# Side-chain replacements in a minibinder against ribosomal protein bL17

Target, large ribosomal subunit protein bL17 of Deinococcus geothermalis: MRHGKAGRKLNRNSSARVALARAQATALLREGRIQTTLTKAKELRPYVEKLITTAKGGDLHARRLIARDIHDKDVVRKVMNEVAPRYAERQGGYTRILRVGTRRGDGVTMALIELV

Starting binder, 87 residues: MEEEEFKFILEYEEEGEEEEATLKVVEEDGETIFVIDIDGNGEAYFNASQLKILIKEMEKDPKVSKELIEKLKEIAAEYFGIEDYDQ

Structure prediction before any mutation:
């Protein structure tokens, strides 16, 4: 049982999973699009869209809330000044997920998630 | 297209929980990609610049396993040529 573990608890967001989600959100907001698995793209979408909706507030309070999750100051600035204003007249639907194929070895669906 | 796979046990002392992280380095269309799946929750993909973001995020949280962070940095150096992290 060198690599197997029994008795794992689930349904809790570990610190490592939180950091992973923040990294993907930062990458998406910085780059406008990222590639990952369909599962992770679906998890990322509501998280990023909430950040964008929060940023639409446009004030210092909104910026401080964004900064709790997006630690890269340049990305925070981009979200507040470029990304959120793009969607001022839209309620949700700021991202889309495109299926881009199936990974050959295990059939995992790959996806592209991008800002619209 | 499996190049190398590493499995890692993540232990969180304050929570008393264990998680398993599967770390892979794969080549896809001439690009080196880092892949991580924590506790079977789904694989996330990171290119070189995105891997830097991940490592910096992991370092900011004192509850993240130091052993995981050191392994991520080892992979970044060996397979991605990453040695510097901006602060």
């Amino acid at each position: 049982m060198r690599h197997g573990k029994a008795g794992r608890k689930l349904n809790r967001n570990s610190s490592a999973r939180v950091a992973l989600a923040r990294a993907q959100a930062t990458a998406l907001l910085r780059e406008g699009r990222i590639q990952t698995t369909l599962t992770k793209a679906k998890e990322l979408r509501p998280y990023v869209e909430k950040l964008i909706t929060t940023a639409k507030g446009g004030d210092l309070h909104a910026r401080r809330l964004i900064a709790r999750d997006i630690h890269d100051k340049d990305v925070v600035r981009k979200v507040m000044n470029e990304v959120a204003p793009r969607y001022a007249e839209r309620q949700g639907g700021y991202t889309r997920i495109l299926r881009v194929g199936t990974r050959r070895g295990d059939g995992v669906t790959m996806a592209l998630i991008e800002l619209v | 297209m499996e190049e190398e796979e590493f499995k890692f046990i993540l232990e969180y002392e304050e929570e008393g929980e264990e998680e398993e992280a599967t770390l892979k380095v794969v080549e896809e269309d001439g690009e080196t990609i880092f892949v991580i799946d924590i506790d079977g929750n789904g694989e996330a993909y990171f290119n070189a610049s995105q891997l830097k973001i991940l490592i910096k995020e992991m370092e900011k949280d004192p509850k993240v396993s130091k052993e995981l962070i050191e392994k991520l940095k080892e992979i970044a150096a060996e397979y991605f040529g990453i040695e510097d992290y901006d602060q």

The site centred on a helical target surface, where Ala16, Ala19, Leu20, Ala23 and Ala27 formed a nonpolar patch bordered by Arg17, Arg30 and Glu31. Nearby target strands contributed Thr36, Thr37, Arg103 and Met110, and a loop supplied His71.

All structures and binding outcomes described here were computed, not measured. Each mutant was compared with the parent sequence, meaning the best design up to that point.

## 1. Glu19Gln

Binder Glu19, in the second strand, formed a hydrogen bond with target Ser14 and a salt bridge with Arg17. The Glu19Gln mutant was about equal to the parent sequence in predicted binding and was not kept. Gln19 held no stable target contact, suggesting that these two polar links contributed little.

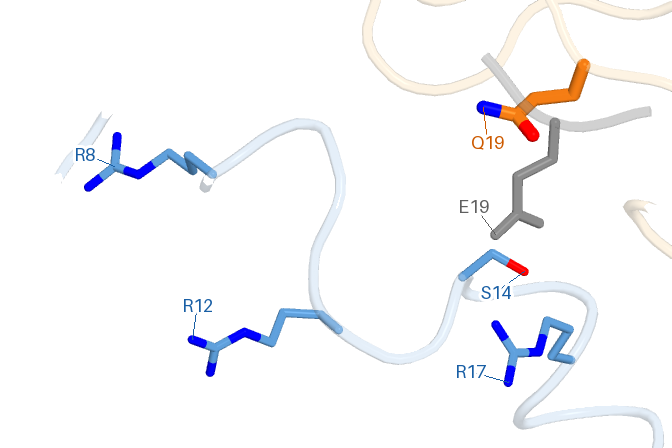
Glu19Gln, with the old side chain gray, the new one orange, and target Arg8, Arg12, Ser14 and Arg17 blue. These views use one predicted model apiece and draw its polar contacts as dashes; only those that persist from model to model count as bonds in the text.

## 2. Ile9Val

Ile9, in the binder's first strand, only grazed target Lys5. The binder bearing Ile9Val was predicted to engage the target about as tightly as the parent sequence, which was retained. The shorter valine lost that contact, which was probably too marginal to matter.

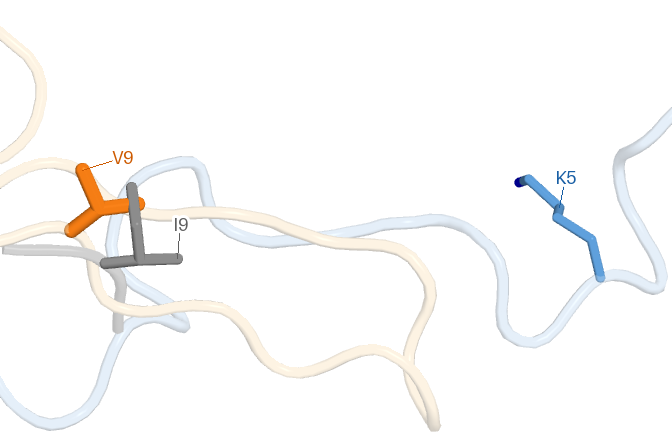
Ile9Val with target Lys5.

## 3. Ile53Gln

Ile53, in the binder's first helix, rested against target Ala23, Thr26, Ala27 and Arg30. The Ile53Gln replacement greatly decreased predicted affinity and was discarded. Gln53 made no lasting contact, and binder Ser49 lost its hydrogen bond to target Arg30. A polar amide was presumably a poor partner for this methyl-rich surface.

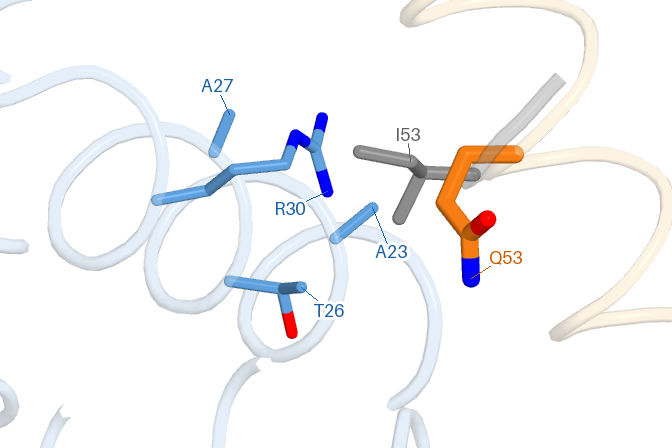
Ile53Gln with target Ala23, Thr26, Ala27 and Arg30.

## 4. Ile9Thr and Gly42Asp

Binder Ile9 lightly touched target Lys5, while the binder's loop residue Gly42 skimmed target Thr39 and Lys40. With Ile9Thr and Gly42Asp, modelled engagement weakened, and neither was kept.

Thr9 had no stable contact, whereas Asp42 hydrogen-bonded to target Thr37 and Lys40 and lay against Thr39. Neighbouring binder Glu43 lost its backbone hydrogen bond to target Thr37. The loop may have needed glycine's flexibility, although the two replacements were not separated.

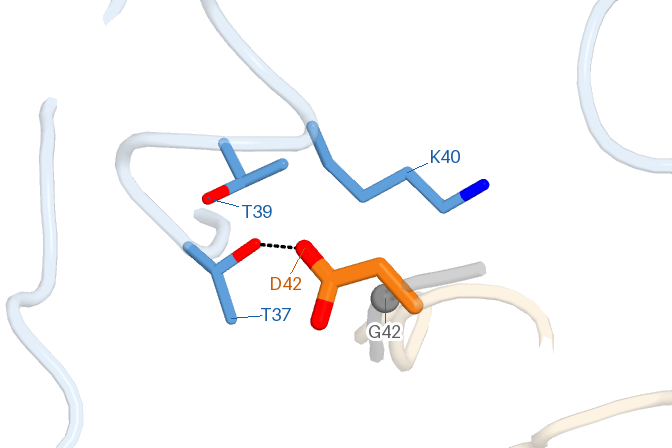
Gly42Asp with target Thr37, Thr39 and Lys40.

## 5. Asn41Trp and Ser49Tyr

The binder's loop residue Asn41 touched target Arg17 and hydrogen-bonded to target Glu43, while its helical Ser49 bonded to target Arg30. When Asn41Trp and Ser49Tyr were made, predicted recognition deteriorated sharply, and the pair was rejected. The mutant could not be placed reliably on the target. One or both aromatic side chains may have been too bulky for these polar margins.

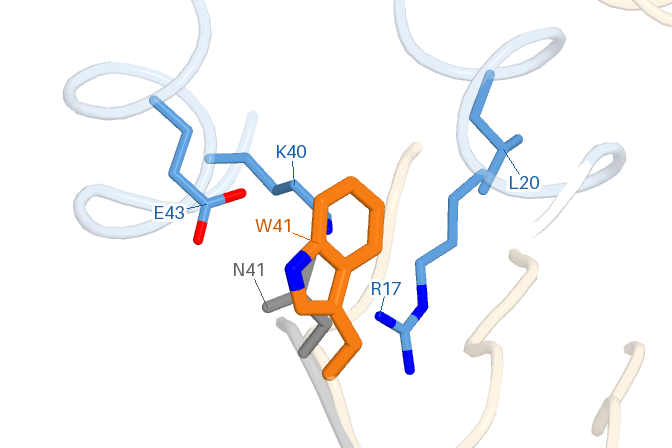
Asn41Trp with target Arg17, Leu20, Lys40 and Glu43.

## 6. Glu19Asp and Val64Asp

Binder Glu19 contacted target Ser14 and Arg17, and Val64, in a binder loop, leaned on target Ser15. The mutant carrying Glu19Asp and Val64Asp was a weaker predicted binder than the parent sequence and was dropped.

Asp19 scarcely reached target Ser14, and Asp64 hydrogen-bonded to Ser15. Since the Glu19 contacts had seemed dispensable, the cost of partly burying a charge at position 64 was a plausible but unproven cause.

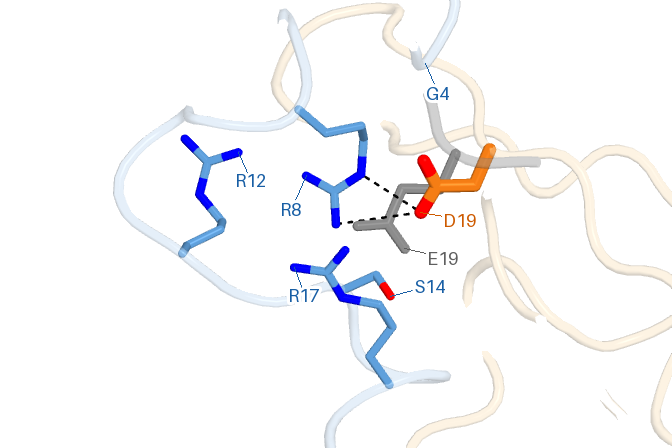
Glu19Asp with target Arg8, Arg12, Ser14 and Arg17.

## 7. Glu18His

Glu18, in the binder's second strand, made only glancing contact with target Lys5 and Arg8. The binder bearing Glu18His was predicted to engage the target more tightly and became the parent sequence.

His18 had no persistent target partner. Binder Asn41 gained a hydrogen bond to target Lys40, while links from binder Glu19 to target Arg17 and from binder Asp61 to target Ser15 disappeared. These contacts did not clearly explain the gain.

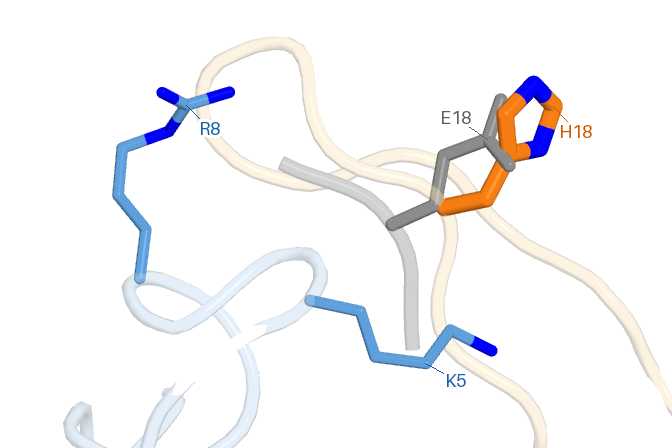
Glu18His with target Lys5 and Arg8.

## 8. Tyr12Thr and Ile53Phe

Tyr12, in the binder's first strand, brushed target Ala16, and binder Ile53 covered target Ala23, Thr26, Ala27 and Arg30. Together, Tyr12Thr and Ile53Phe greatly decreased computed affinity and were not adopted.

Thr12 made no stable contact. Phe53 still met target Ala23 and Thr26 but exchanged Ala27 and Arg30 for Asp72. The ring may have fitted the patch poorly, though the loss of Tyr12 could also have contributed.

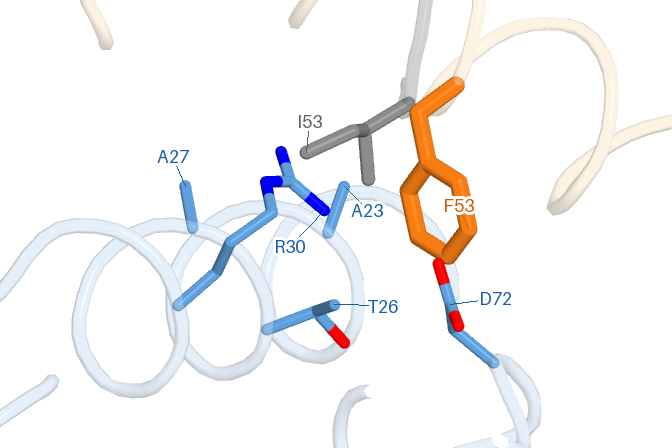
Ile53Phe with target Ala23, Thr26, Ala27, Arg30 and Asp72.

## 9. Gln50Lys

Gln50, in the binder's first helix, lay against target Ala27 and Glu31 and hydrogen-bonded to the latter. The Gln50Lys mutant's predicted engagement fell steeply, so the parent sequence stood.

Lys50 touched target Ala27, Glu31 and Ile34, but bonded to the backbone of Arg33 and formed no salt bridge with Glu31. Binder Ile53 also lost contact with target Arg30. The neutral amide apparently offered a geometry that a complementary charge could not replace.

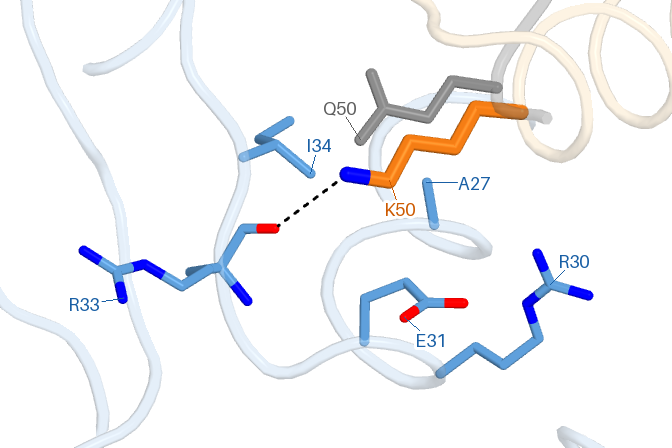
Gln50Lys with target Ala27, Arg30, Glu31, Arg33 and Ile34.

## 10. Glu19His and Ile53Leu

Binder Glu19 retained its hydrogen bond to target Ser14, and binder Ile53 still sat on target Ala23, Thr26, Ala27 and Arg30. When Glu19His and Ile53Leu were made, predicted recognition improved, and both joined His18 in the parent sequence.

His19 only grazed target Ser14. Leu53 kept target Ala23, Thr26 and Ala27 but not Arg30, and binder Val64 gained contact with target Ala16. Leucine is aliphatic and favors helices, so it may have suited this position where glutamine and phenylalanine did not. Neither replacement could be credited alone.

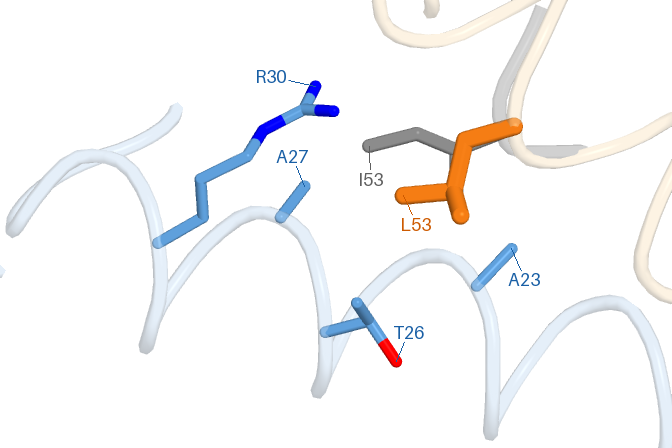
Ile53Leu with target Ala23, Thr26, Ala27 and Arg30.

## 11. Asn41Thr

Binder Asn41 now rested on target Arg17 and hydrogen-bonded to both Arg17 and Lys40. The Asn41Thr mutant was essentially no different from the parent sequence in predicted binding and was not kept. Thr41 stayed against target Arg17 without either bond, suggesting that the bonds offered little advantage over hydration.

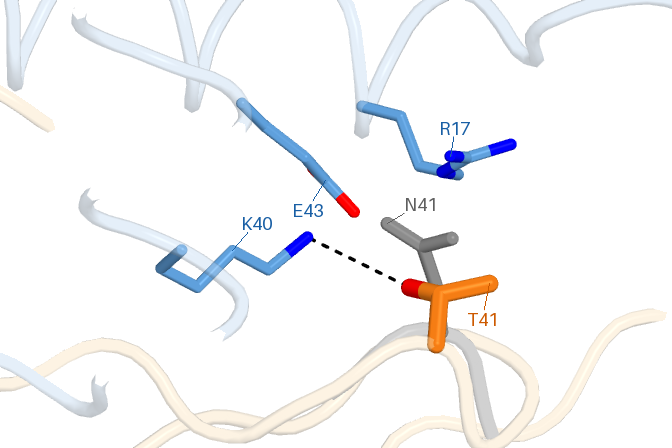
Asn41Thr with target Arg17, Lys40 and Glu43.

## 12. Met1Asp and Asn41Thr

The binder's terminal Met1 had no regular target contact, while its Asn41 bonded to target Arg17 and Lys40. The binder bearing Met1Asp and Asn41Thr was computed to engage about as tightly as the parent sequence, which remained in place. Asp1 found no partner, and Thr41 touched target Arg17 and this time bonded to Lys40. That bond again appeared to matter little.

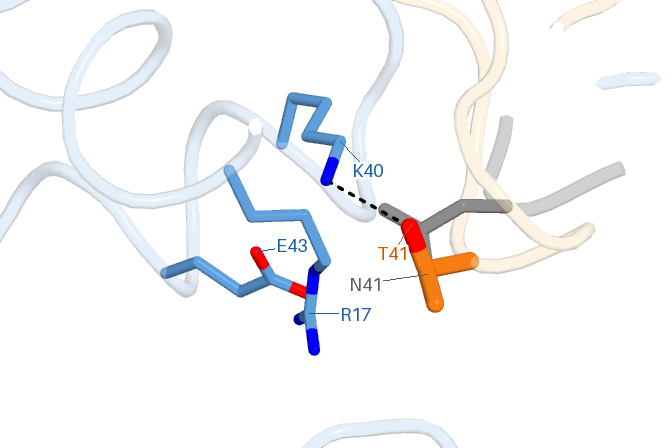
Asn41Thr in the double mutant, with target Arg17, Lys40 and Glu43.

## 13. Lys60Arg

Lys60, in the binder's first helix, lay against target His71. The Lys60Arg replacement left predicted affinity about the same and was not carried forward. Arg60 preserved the contact and added a hydrogen bond to target His71. Either long, basic side chain seemed adequate here.

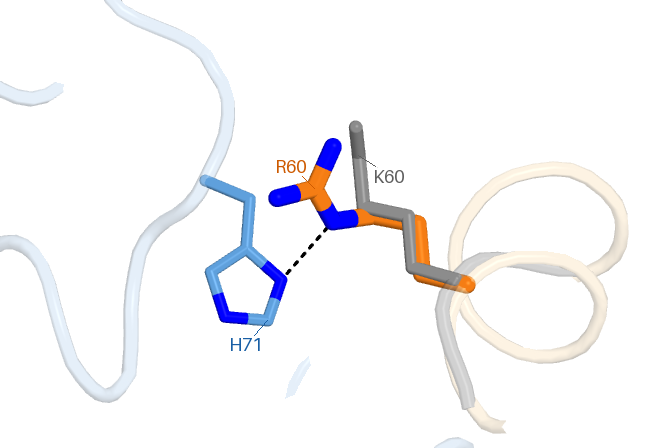
Lys60Arg with target His71.

## 14. Ile38Thr and Glu57Trp

Ile38, in the binder's third strand, nestled against target Ala16, Arg17 and Leu20. The binder's helical Glu57 touched target Ala23 and hydrogen-bonded to His71. With Ile38Thr and Glu57Trp, modelled engagement dropped sharply, and the mutant was discarded.

Thr38 lost target Arg17, while Trp57 spread over target Arg22, Ala23, Thr26 and His71 without the hydrogen bond. Binder Glu43 also lost its backbone bond to target Thr37. Reduced nonpolar burial at position 38, excess bulk at 57, or both could have been responsible.

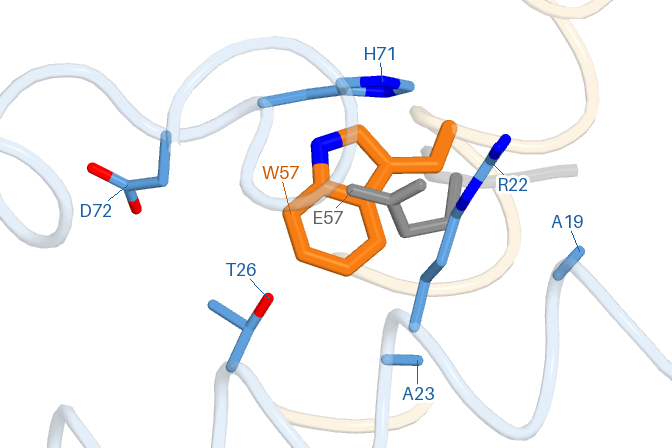
Glu57Trp with target Arg22, Ala23, Thr26 and His71.

## 15. Ile38Gln and Phe46Leu

Binder Ile38 shared target Leu20 with Phe46 of the binder's fourth strand, which also reached target Gln24. When Ile38Gln and Phe46Leu were made, predicted recognition deteriorated greatly, and neither was retained.

Gln38 touched target Arg17 and Leu20 and bonded to the Ala16 backbone, while Leu46 kept only target Leu20. The new bond probably could not offset poorer hydrophobic cover around that leucine, though the individual effects were unresolved.

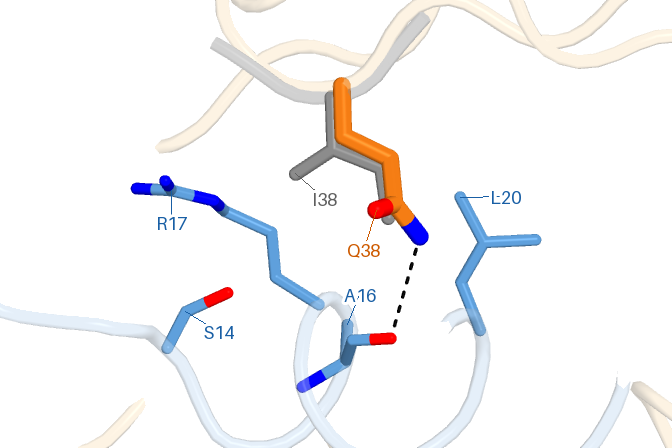
Ile38Gln with target Ser14, Ala16, Arg17 and Leu20.

## 16. Glu17Gln and Glu43Leu

Glu17, in the binder's second strand, had no stable contact in this parent sequence. Binder Glu43, in a loop, formed a salt bridge with target Arg103 and a backbone bond to Thr37. The mutant carrying Glu17Gln and Glu43Leu was a weaker predicted binder and was set aside.

Gln17 skimmed target Asn13, and Leu43 kept the backbone bond but lost the salt bridge. The missing charge pair was the likelier cause, although it was not tested alone.

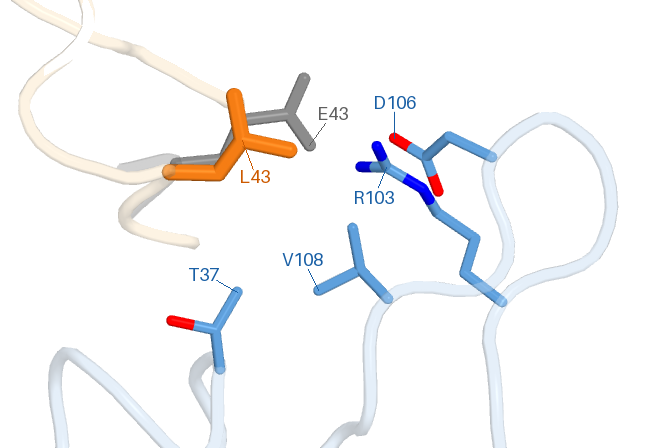
Glu43Leu with target Thr37, Arg103, Asp106 and Val108.

## Final design and target preferences

The best design combined Glu18His, Glu19His and Ile53Leu and was predicted to bind far better than the starting binder.

Final sequence: MEEEEFKFILEYEEEGEHHEATLKVVEEDGETIFVIDIDGNGEAYFNASQLKLLIKEMEKDPKVSKELIEKLKEIAAEYFGIEDYDQ

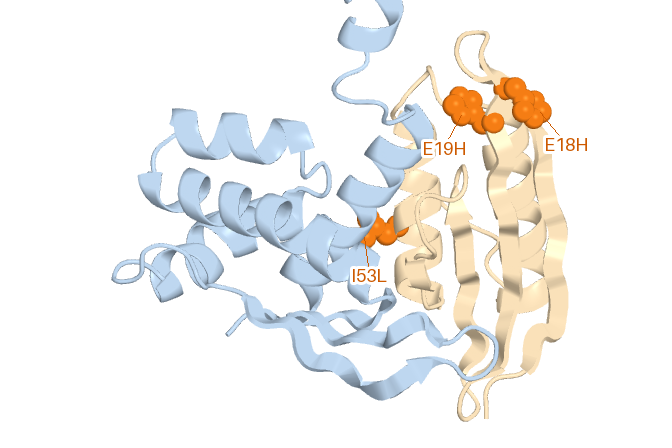
The final complex, with the target pale blue, the binder pale orange, and binder His18, His19 and Leu53 as orange spheres.

The predictions favored nonpolar cover of the target's helical patch, supplied by binder Ile38, Phe46, Leu53, Leu54 and Met58, with the clearest evidence for a medium-sized aliphatic side chain at 53. Around this core, they favored binder Gln50 opposite target Glu31 and, less certainly, glycine at 42, an acid at 43 facing target Arg103, and glutamate at 57 facing target His71. Histidine was preferred to glutamate at binder position 18, while positions 19, 41 and 60 tolerated some similar polar residues.

The predictions disfavored glutamine at binder position 53 and lysine at 50. Paired replacements also cautioned against polar residues at 38, aspartate at 64, and large aromatics at 41, 49, 53 or 57. Extra hydrogen bonds alone did not reliably improve predicted binding.